Student: How does an antibody grip a surface where acidic and basic side chains lie among aromatic rings and exposed backbone? That is the problem posed by our target, a Peptidase M15A C-terminal domain-containing protein from Bacillota.

The target sequence is: MALKNFTPDEFKCYCGCGLDVCEKLKGFAQNLRDYFGWPLVISSGARCPPVNRAEGGVPDSCHLTGEAFDGYFPGHMNEAVMQHMADFAVGQGIGVIRYPNQLFCHFQVYPRNSITY

The starting antibody Fv is: VH: EVQLQESGPSLVKPSQTLSLTCSVTGDSQTANFLSWIRKFPGNKLEYMGYINYGGSTGYHPSLKSRISITRDTSKNQYYLQLNSVTTEDTATYYCASRPGDVWGAGTTVTVSS VL: DIVLTQSPATLSVTPGDSVSLSCRASQSVENALHWYQQKSHESPRLLIKYASTLASGIPSRFSGSGSGTDFTLSINSVETEDFGMYFCQQADQQPQTFGGGTKLEIK

A model of the two together, with the target as the first chain:
């Protein structure tokens, strides 16, 4: 899938191993970017086991299989925007966790609609 | 381009609490992962702990009884609190992003009577 | 705690030489081993992440290799700006730890 607003490496594991986020989520990221019209930062994509451990991720994280990414809109995040992002994700069949204290959303393949303070 | 800058007292008396702030500026207003590292006299580096993107912390076991790492997202600031300091806590303190991509300039803290 | 042993403690070279610095872990850290440079009066700078991945903006004369317990940082054709301290760090197991450092100095 050719993504208009993301480089090929933005979703890949930070370590350089090549583990990547699945095409469904990359498509969603582009849809989210198109809908809101603001640059979307991918703060965490796929995470291989060493990266997941180093970053304090949970052992069964969807990031381990490329089935999650974390993102936010710089300068625009608040609880209302995060709620709108969550509604958009759910409407596209994408799971979401909002992190209002950290001002980002976690998106995943599997259904979810929750908030973590 | 994220920038990190430590601030706080340069001199703390033994038994007091050391409180440092890491201020985040630049393109990102939210840090996903922030660590505190210190460098002792003699060039030894110690990883003190982190706070991750979900707010979970991990601390060095030798420090866990007296360390606290917290954040205030509204101020783009991270905090280190180290209780009951001794002269052995004299060091240069750094905050660093994931996994050390960006470091602050460091702040030197002397613990002395 | 995982002990990282760096050798040699000091390496004296002439600009243009190629060098290798060693970091040995007391037990496996898989690929979660990072290399930093720190010059006098500066903060550490990330050179290599996860054993072999060159950090953004780092010259290609730097490279890293190894996995498990034995890791190497290589500098092909040392330049005058490369002199300083080099540290390895493991991030596989808590507490994360650093090596004691190697000083790269001009001969």
């Amino acid at each position: 899938m050719a993504l208009k607003n993301f480089t090929p490496d933005e979703f890949k594991c930070y370590c350089g191993c090549g583990l990547d986020v699945c095409e469904k989520l990359k498509g969603f990221a582009q849809n989210l970017r198109d809908y809101f019209g603001w640059p979307l930062v991918i703060s965490s994509g796929a995470r291989c086991p060493p990266v997941n451990r180093a970053e304090g991720g949970v052992p069964d994280s969807c990031h381990l299989t490329g089935e999650a990414f974390d993102g936010y809109f710089p300068g625009h995040m608040n609880e209302a925007v995060m709620q709108h992002m969550a509604d958009f994700a759910v409407g596209q069949g994408i799971g979401v966790i909002r992190y209002p204290n950290q001002l980002f959303c976690h998106f995943q393949v599997y259904p979810r609609n929750s908030i973590t303070y | 381009e994220v920038q990190l800058q430590e601030s706080g007292p340069s001199l703390v008396k033994p038994s007091q609490t050391l409180s440092l702030t890491c201020s985040v500026t630049g393109d990102s207003q939210t840090a996903n992962f922030l660590s505190w590292i210190r460098k002792f006299p003699g060039n030894k580096l110690e990883y003190m702990g982190y706070i991750n993107y979900g707010g979970s912390t991990g601390y060095h076991p030798s420090l866990k009884s007296r360390i606290s790492i917290t954040r205030d997202t509204s101020k783009n600031q991270y905090y280190l609190q180290l209780n009951s300091v001794t002269t052995e806590d004299t060091a240069t303190y750094y905050c660093a992003s994931r996994p050390g991509d960006v470091w602050g300039a460091g702040t030197t803290v002397t613990v002395s009577s | 705690d995982i002990v990282l042993t760096q050798s040699p403690a000091t390496l004296s070279v002439t600009p243009g030489d190629s060098v290798s610095l060693s970091c040995r872990a007391s037990q496996s850290v898989e690929n979660a081993l990072h290399w930093y440079q720190q010059k006098s009066h500066e903060s550490p700078r990330l050179l290599i992440k996860y054993a072999s991945t060159l950090a953004s903006g780092i010259p290609s004369r730097f490279s890293g290799s190894g996995s498990g317990t034995d890791f190497t940082l290589s500098i092909n054709s040392v330049e005058t700006e490369d002199f300083g301290m080099y540290f390895c760090q493991q991030a596989d197991q808590q507490p994360q730890t650093f090596g004691g450092g190697t000083k790269l100095e001009i001969k």

Tutor: It has to balance charge, hydrogen bonding and shape. Every structure and binding effect here comes from computation, not experiment. Residues are numbered sequentially along each chain, and each round is compared with the baseline, the best design so far.

Student: Heavy-chain Thr30 rests on target Leu103, and heavy-chain Gly54 grazes target Tyr99. How would you rate Thr30 to Arg with Gly54 to Glu?

Tutor: Neutral, most likely, so the baseline stays. Arg30 makes a backbone hydrogen bond to target Tyr72 and Glu54 lies against Tyr99, but the Leu103 contact goes, perhaps offsetting those gains.

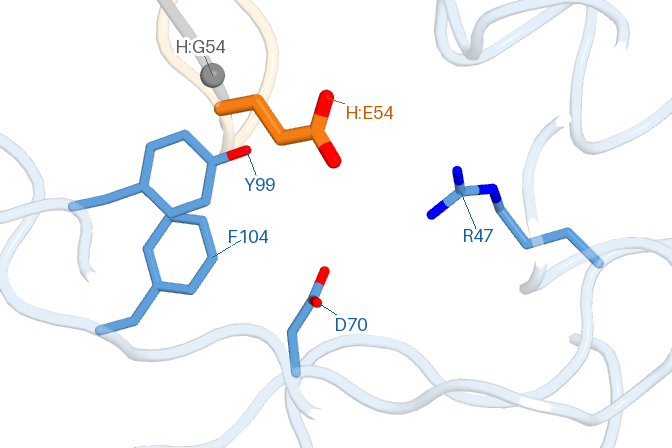
Heavy-chain Gly54 to Glu near target Asp70, Tyr99 and Phe104, with the old side chain gray, the new one orange and target residues blue. The close-ups each come from a single predicted structure, whose polar contacts are dashed; some don't hold up in repeat predictions, and the text doesn't count them.

Student: Heavy-chain Phe33 leans on target Glu55. Light-chain Lys49, in the framework, touches target Tyr14 and hydrogen-bonds to its backbone. How does Phe33 to Arg with Lys49 to Phe change binding?

Tutor: It is predicted to erode binding severely, and no reliable bound arrangement emerges. Phenylalanine cannot supply lysine's hydrogen bond, but either swap could be responsible.

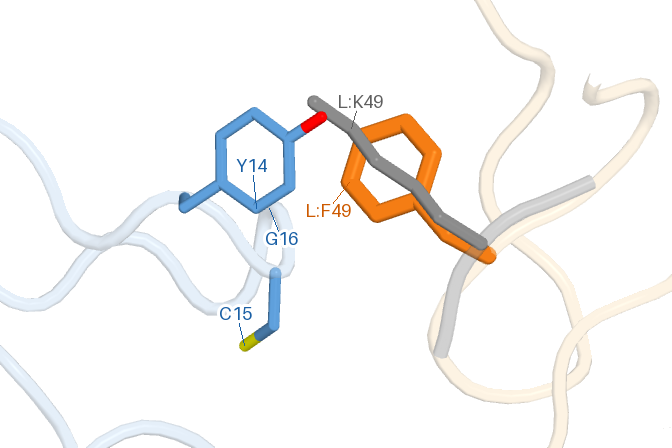
Light-chain Lys49 to Phe near target Tyr14 and Cys15, with the variant laid onto the earlier pose.

Student: What would you expect from heavy-chain Phe33 to Glu alone, at that Glu55 contact?

Tutor: Expect much weaker binding. The model cannot place the antibody with confidence. Two neighboring acids may repel, and the ring's packing is lost too.

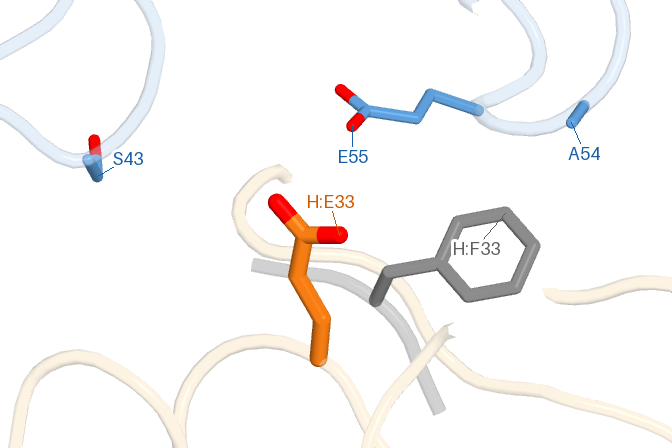
Heavy-chain Phe33 to Glu near target Ala54 and Glu55.

Student: Could heavy-chain Phe33 to Arg by itself weaken the interaction there?

Tutor: Yes, it likely weakens it greatly, again leaving the placement uncertain. Since both charges fare badly beside Glu55, I infer that the ring's shape matters.

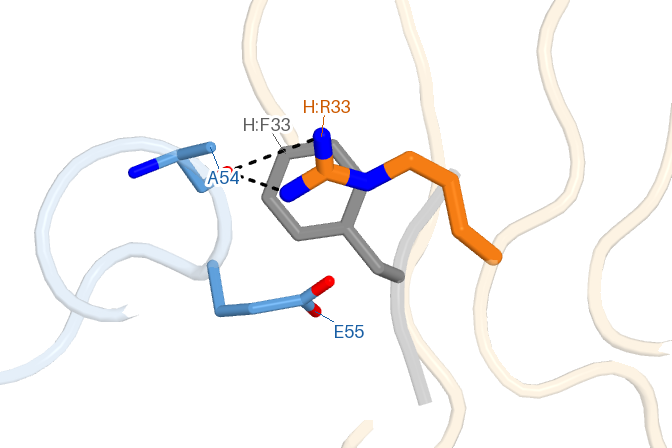
Heavy-chain Phe33 to Arg near target Ala54 and Glu55.

Student: Heavy-chain Tyr53, in CDR-H2, sits against target Phe104. Could Tyr53 to Met give a tighter hold?

Tutor: Yes, a tighter hold is predicted, and this becomes the baseline. Met53 settles against target Ser43 and Ser44, while heavy-chain Thr30 hydrogen-bonds to the backbone of target Gln102 and Leu103, and heavy-chain Ala31 to that of Gln102. A slimmer, flexible side chain may let neighboring CDR-H1 seat better.

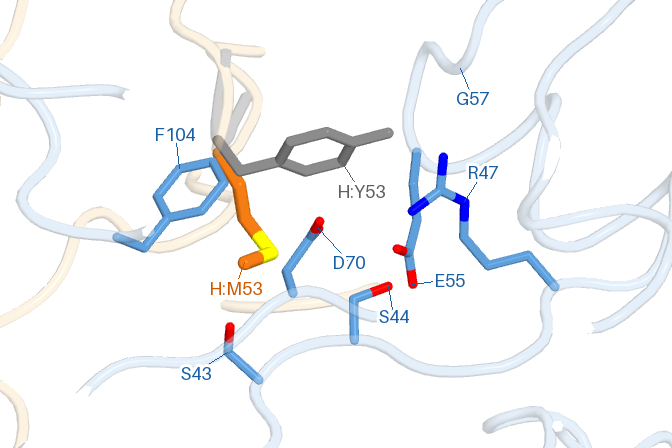
Heavy-chain Tyr53 to Met near target Ser43, Ser44 and Phe104.

Student: Heavy-chain Tyr50 covers target Gly56, and light-chain Tyr50 contacts target Tyr14, Cys15 and Val51. How do you rate heavy-chain Tyr50 to His with light-chain Tyr50 to Ile?

Tutor: Very harmful, most likely, with no dependable model of the complex. Both replacements are smaller and may leave gaps, though their effects cannot be separated.

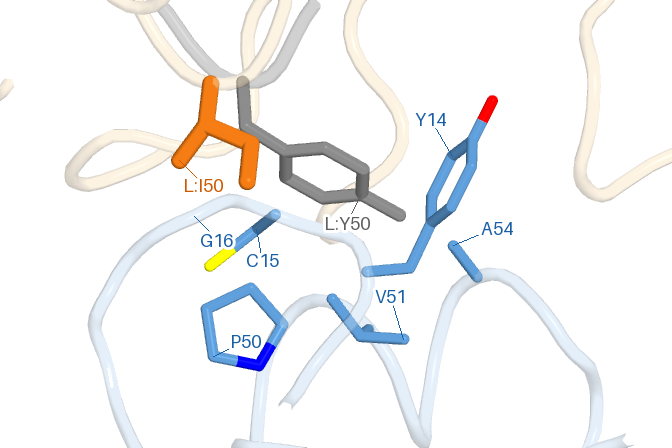
Light-chain Tyr50 to Ile near target Tyr14, Cys15 and Val51, with the variant laid onto the earlier pose.

Student: Heavy-chain Gln29 hydrogen-bonds to the backbone of target Gly75, and heavy-chain Met53 meets those two serines. What does Gln29 to Arg with Met53 to Gln do?

Tutor: It boosts predicted binding, and both swaps enter the baseline. Arg29 lies along target Val41, Ile42 and Ser43. Gln53 hydrogen-bonds to target Ser43 and Asp70 and touches Phe104. Its amide plausibly suits those polar partners, but the credit belongs to the pair. The gain comes even though heavy-chain Thr30 loses its hold on target Tyr72, Gln102 and Leu103.

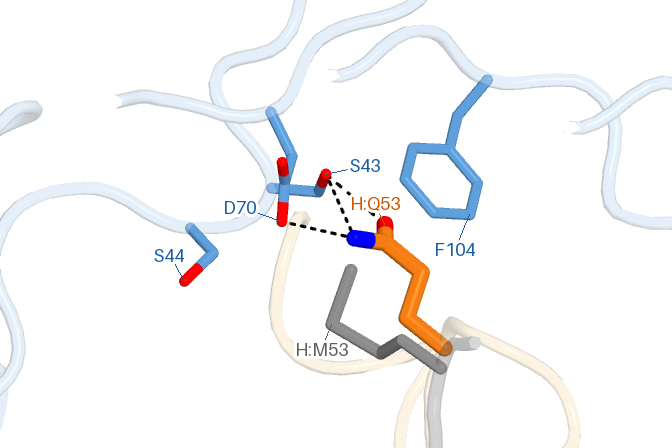
Heavy-chain Met53 to Gln near target Ser43, Asp70 and Phe104.

Student: Heavy-chain Phe33 still rests on target Glu55. What would you expect from Phe33 to Arg on this baseline?

Tutor: Expect weaker binding, likely. Arg33 touches Glu55 without forming a salt bridge, and heavy-chain Gln53 loses its bond to target Asp70. Heavy-chain Arg98 pairs with Glu55 in the starting design, so another positive charge may have little to offer.

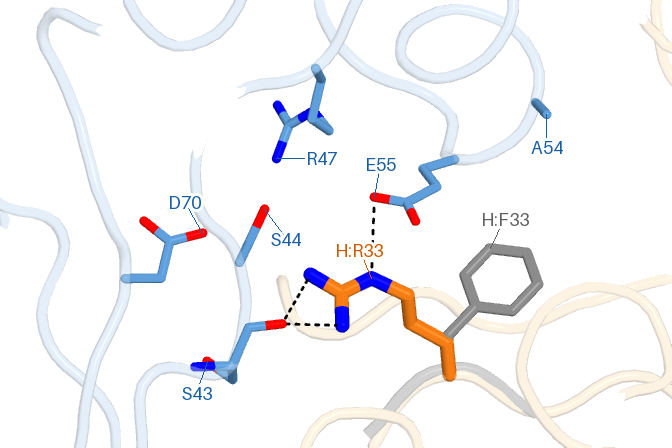
Heavy-chain Phe33 to Arg near target Ala54, Glu55 and Asp70.

Student: Heavy-chain Thr30 now just brushes target Tyr14, and heavy-chain Gly54 skims target Tyr99, Gln102 and Phe104. Could Thr30 to Arg with Gly54 to Glu weaken the interaction here?

Tutor: Unlikely; the prediction is that it strengthens it, so both join the baseline. Arg30 packs against target Tyr72 and Leu103, hydrogen-bonds to Tyr72 through its own backbone, and bonds to the backbone of Gln102 and Leu103. Glu54 lies against Tyr99 and Phe104, though close to the like charge of target Asp70. This pair looked neutral earlier, so the intervening swaps may have repositioned the loops to suit it.

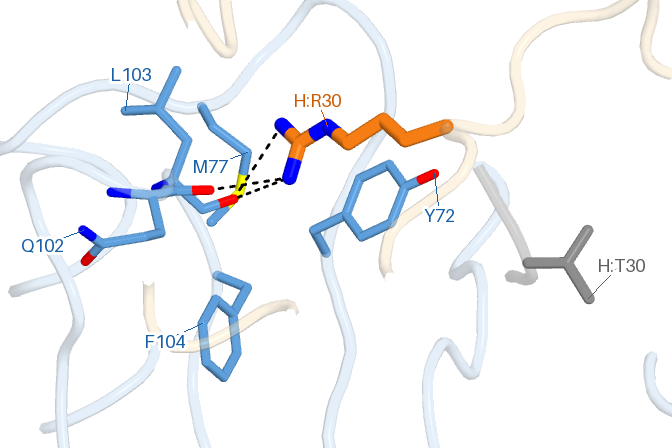
Heavy-chain Thr30 to Arg near target Tyr72, Gln102 and Leu103, with the old binder laid onto the new pose.

Student: Heavy-chain Asn32 contacts target Ser43, and heavy-chain Phe33 spans target Ala54 and Glu55. Could Asn32 to Phe with Phe33 to Ser tighten the hold?

Tutor: No, the modelled hold is far looser. Ser33 hydrogen-bonds to Glu55, but Phe32 finds no stable partner. Heavy-chain Arg29 leaves target Val41, and Arg30 loses its bonds to target Tyr72 and Gln102. Together the swaps seem to unseat CDR-H1.

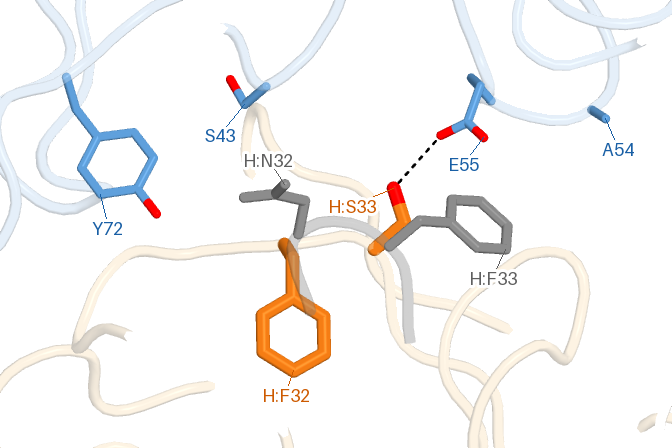
Heavy-chain Asn32 to Phe and Phe33 to Ser near target Ser43, Ala54 and Glu55.

Student: Heavy-chain Gln53 bonds to target Ser43 and Asp70 and touches Phe104. How would you rate Gln53 to Tyr, the starting residue?

Tutor: Strongly harmful, most likely. The ring lies against target Ser44 and Glu55 instead, and both hydrogen bonds go. Heavy-chain Arg30 also loses target Tyr72 and its Gln102 bond. As the methionine round suggested, a bulky ring here may keep CDR-H1 from seating.

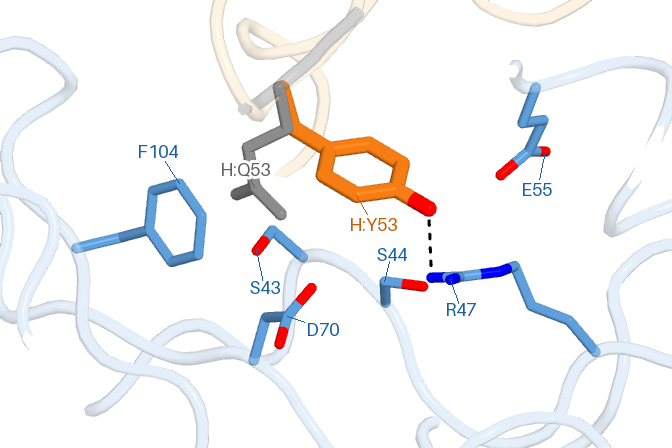
Heavy-chain Gln53 to Tyr near target Ser43, Ser44, Glu55 and Asp70.

Student: Heavy-chain Pro99, in CDR-H3, nestles against target Tyr14. How does Pro99 to Trp change binding?

Tutor: It sharply erodes predicted binding. Trp99 keeps Tyr14 and adds a hydrogen bond to target Glu55, while heavy-chain Asp27 reaches target Tyr72 and Pro74, and Arg29 bonds to the backbone of target Glu10. Yet heavy-chain Arg30 loses Tyr72 and its bond to target Gln102. The large ring may shift the antibody, trading valuable contacts for poorer ones.

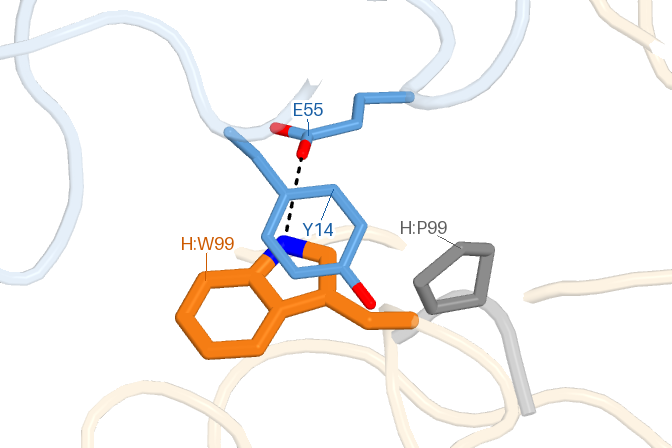
Heavy-chain Pro99 to Trp near target Tyr14 and Glu55.

Student: Heavy-chain Ser28 hardly reaches target Tyr72 and Pro74. What would you expect from Ser28 to Phe, with heavy-chain Phe33 to Ser at the Ala54 and Glu55 contact?

Tutor: Expect far weaker binding. Phe28 makes a backbone hydrogen bond to Tyr72, but Ser33 holds nothing consistently, and heavy-chain Arg30 again loses Tyr72 and its bond to target Gln102. Removing the ring at 33 is a plausible cause, though this round does not isolate it.

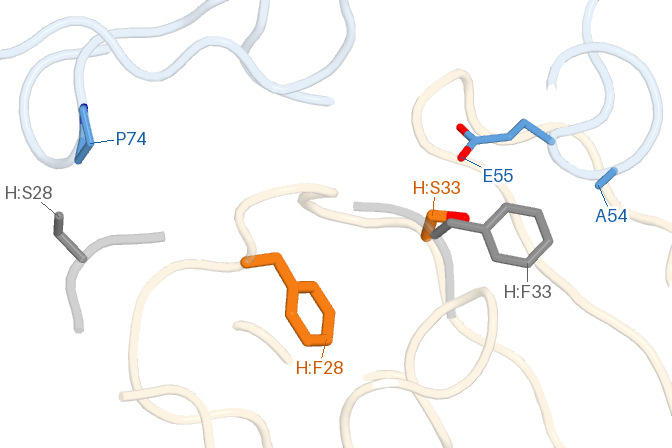
Heavy-chain Ser28 to Phe and Phe33 to Ser near target Ala54, Glu55 and Pro74.

Student: Light-chain Glu30 forms a salt bridge with target Arg53. Could Glu30 to Tyr weaken the interaction?

Tutor: Unlikely; predicted binding stays similar, and the baseline stands. Tyr30 only grazes Arg53, and heavy-chain Phe33 slips off target Ala54. The bridge may be dispensable because light-chain Asp92 also pairs with Arg53.

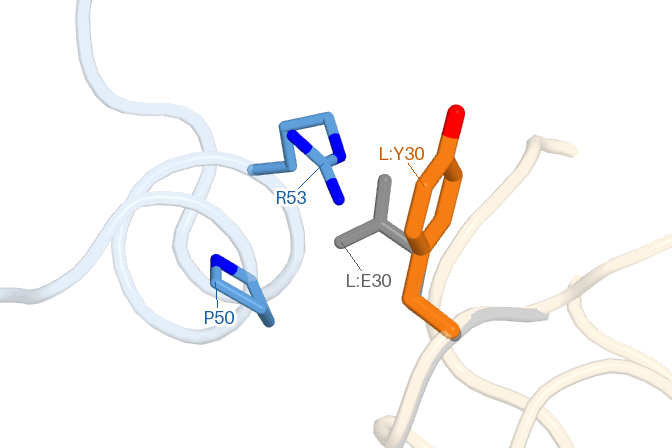
Light-chain Glu30 to Tyr near target Pro50 and Arg53.

Student: Heavy-chain Arg98 forms a salt bridge with target Glu55, packs against it and Tyr14, and hydrogen-bonds to Tyr14 and the backbone of Ser43. Could Arg98 to Pro, with heavy-chain Phe33 to Ser at Ala54 and Glu55, give a tighter hold?

Tutor: No, a much looser hold is predicted. Neither new residue keeps a lasting contact, and light-chain Tyr50 comes off target Tyr14. Proline has neither arginine's charge nor its hydrogen-bond donors, but the Phe33 ring is gone too, so I cannot apportion the loss.

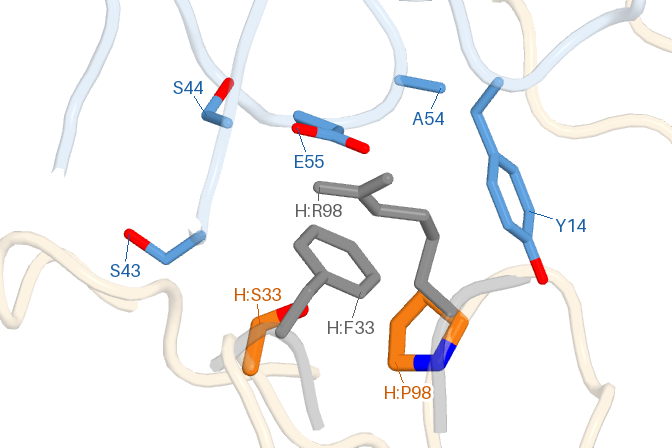
Heavy-chain Arg98 to Pro and Phe33 to Ser near target Tyr14, Ser43 and Glu55.

Student: Which design comes out best overall?

Tutor: The one with heavy-chain Gln29 to Arg, Thr30 to Arg, Tyr53 to Gln and Gly54 to Glu. It is predicted to bind far better than the start, with a confidently modelled interface.

Its sequence is: VH: EVQLQESGPSLVKPSQTLSLTCSVTGDSRRANFLSWIRKFPGNKLEYMGYINQEGSTGYHPSLKSRISITRDTSKNQYYLQLNSVTTEDTATYYCASRPGDVWGAGTTVTVSS VL: DIVLTQSPATLSVTPGDSVSLSCRASQSVENALHWYQQKSHESPRLLIKYASTLASGIPSRFSGSGSGTDFTLSINSVETEDFGMYFCQQADQQPQTFGGGTKLEIK

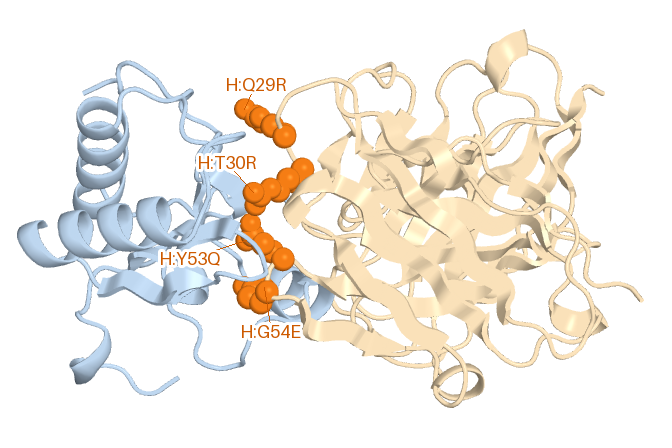
The final complex, with the target pale blue, the binder pale orange and side chains that differ from the start as orange spheres.

Student: So what does this target want from a binder?

Tutor: The predictions favor an aromatic ring at heavy-chain 33, over target Ala54 and Glu55, and a slender amide at heavy-chain 53, bonding to target Ser43 and Asp70. In that setting they favor heavy-chain Arg29, which ends up paired with target Glu10, and Arg30 against target Tyr72, Gln102 and Leu103, accompanied by Glu54. Those three were only introduced in pairs, so their individual worth is uncertain.

They also support keeping compact heavy-chain Pro99 on target Tyr14 and, less conclusively, heavy-chain Arg98, light-chain Lys49 and both Tyr50 residues. The acid at light-chain 30 looks optional. The models argue against a charge at heavy-chain 33, tyrosine at 53, tryptophan at 99, and new contacts that come at the cost of Arg30's grip.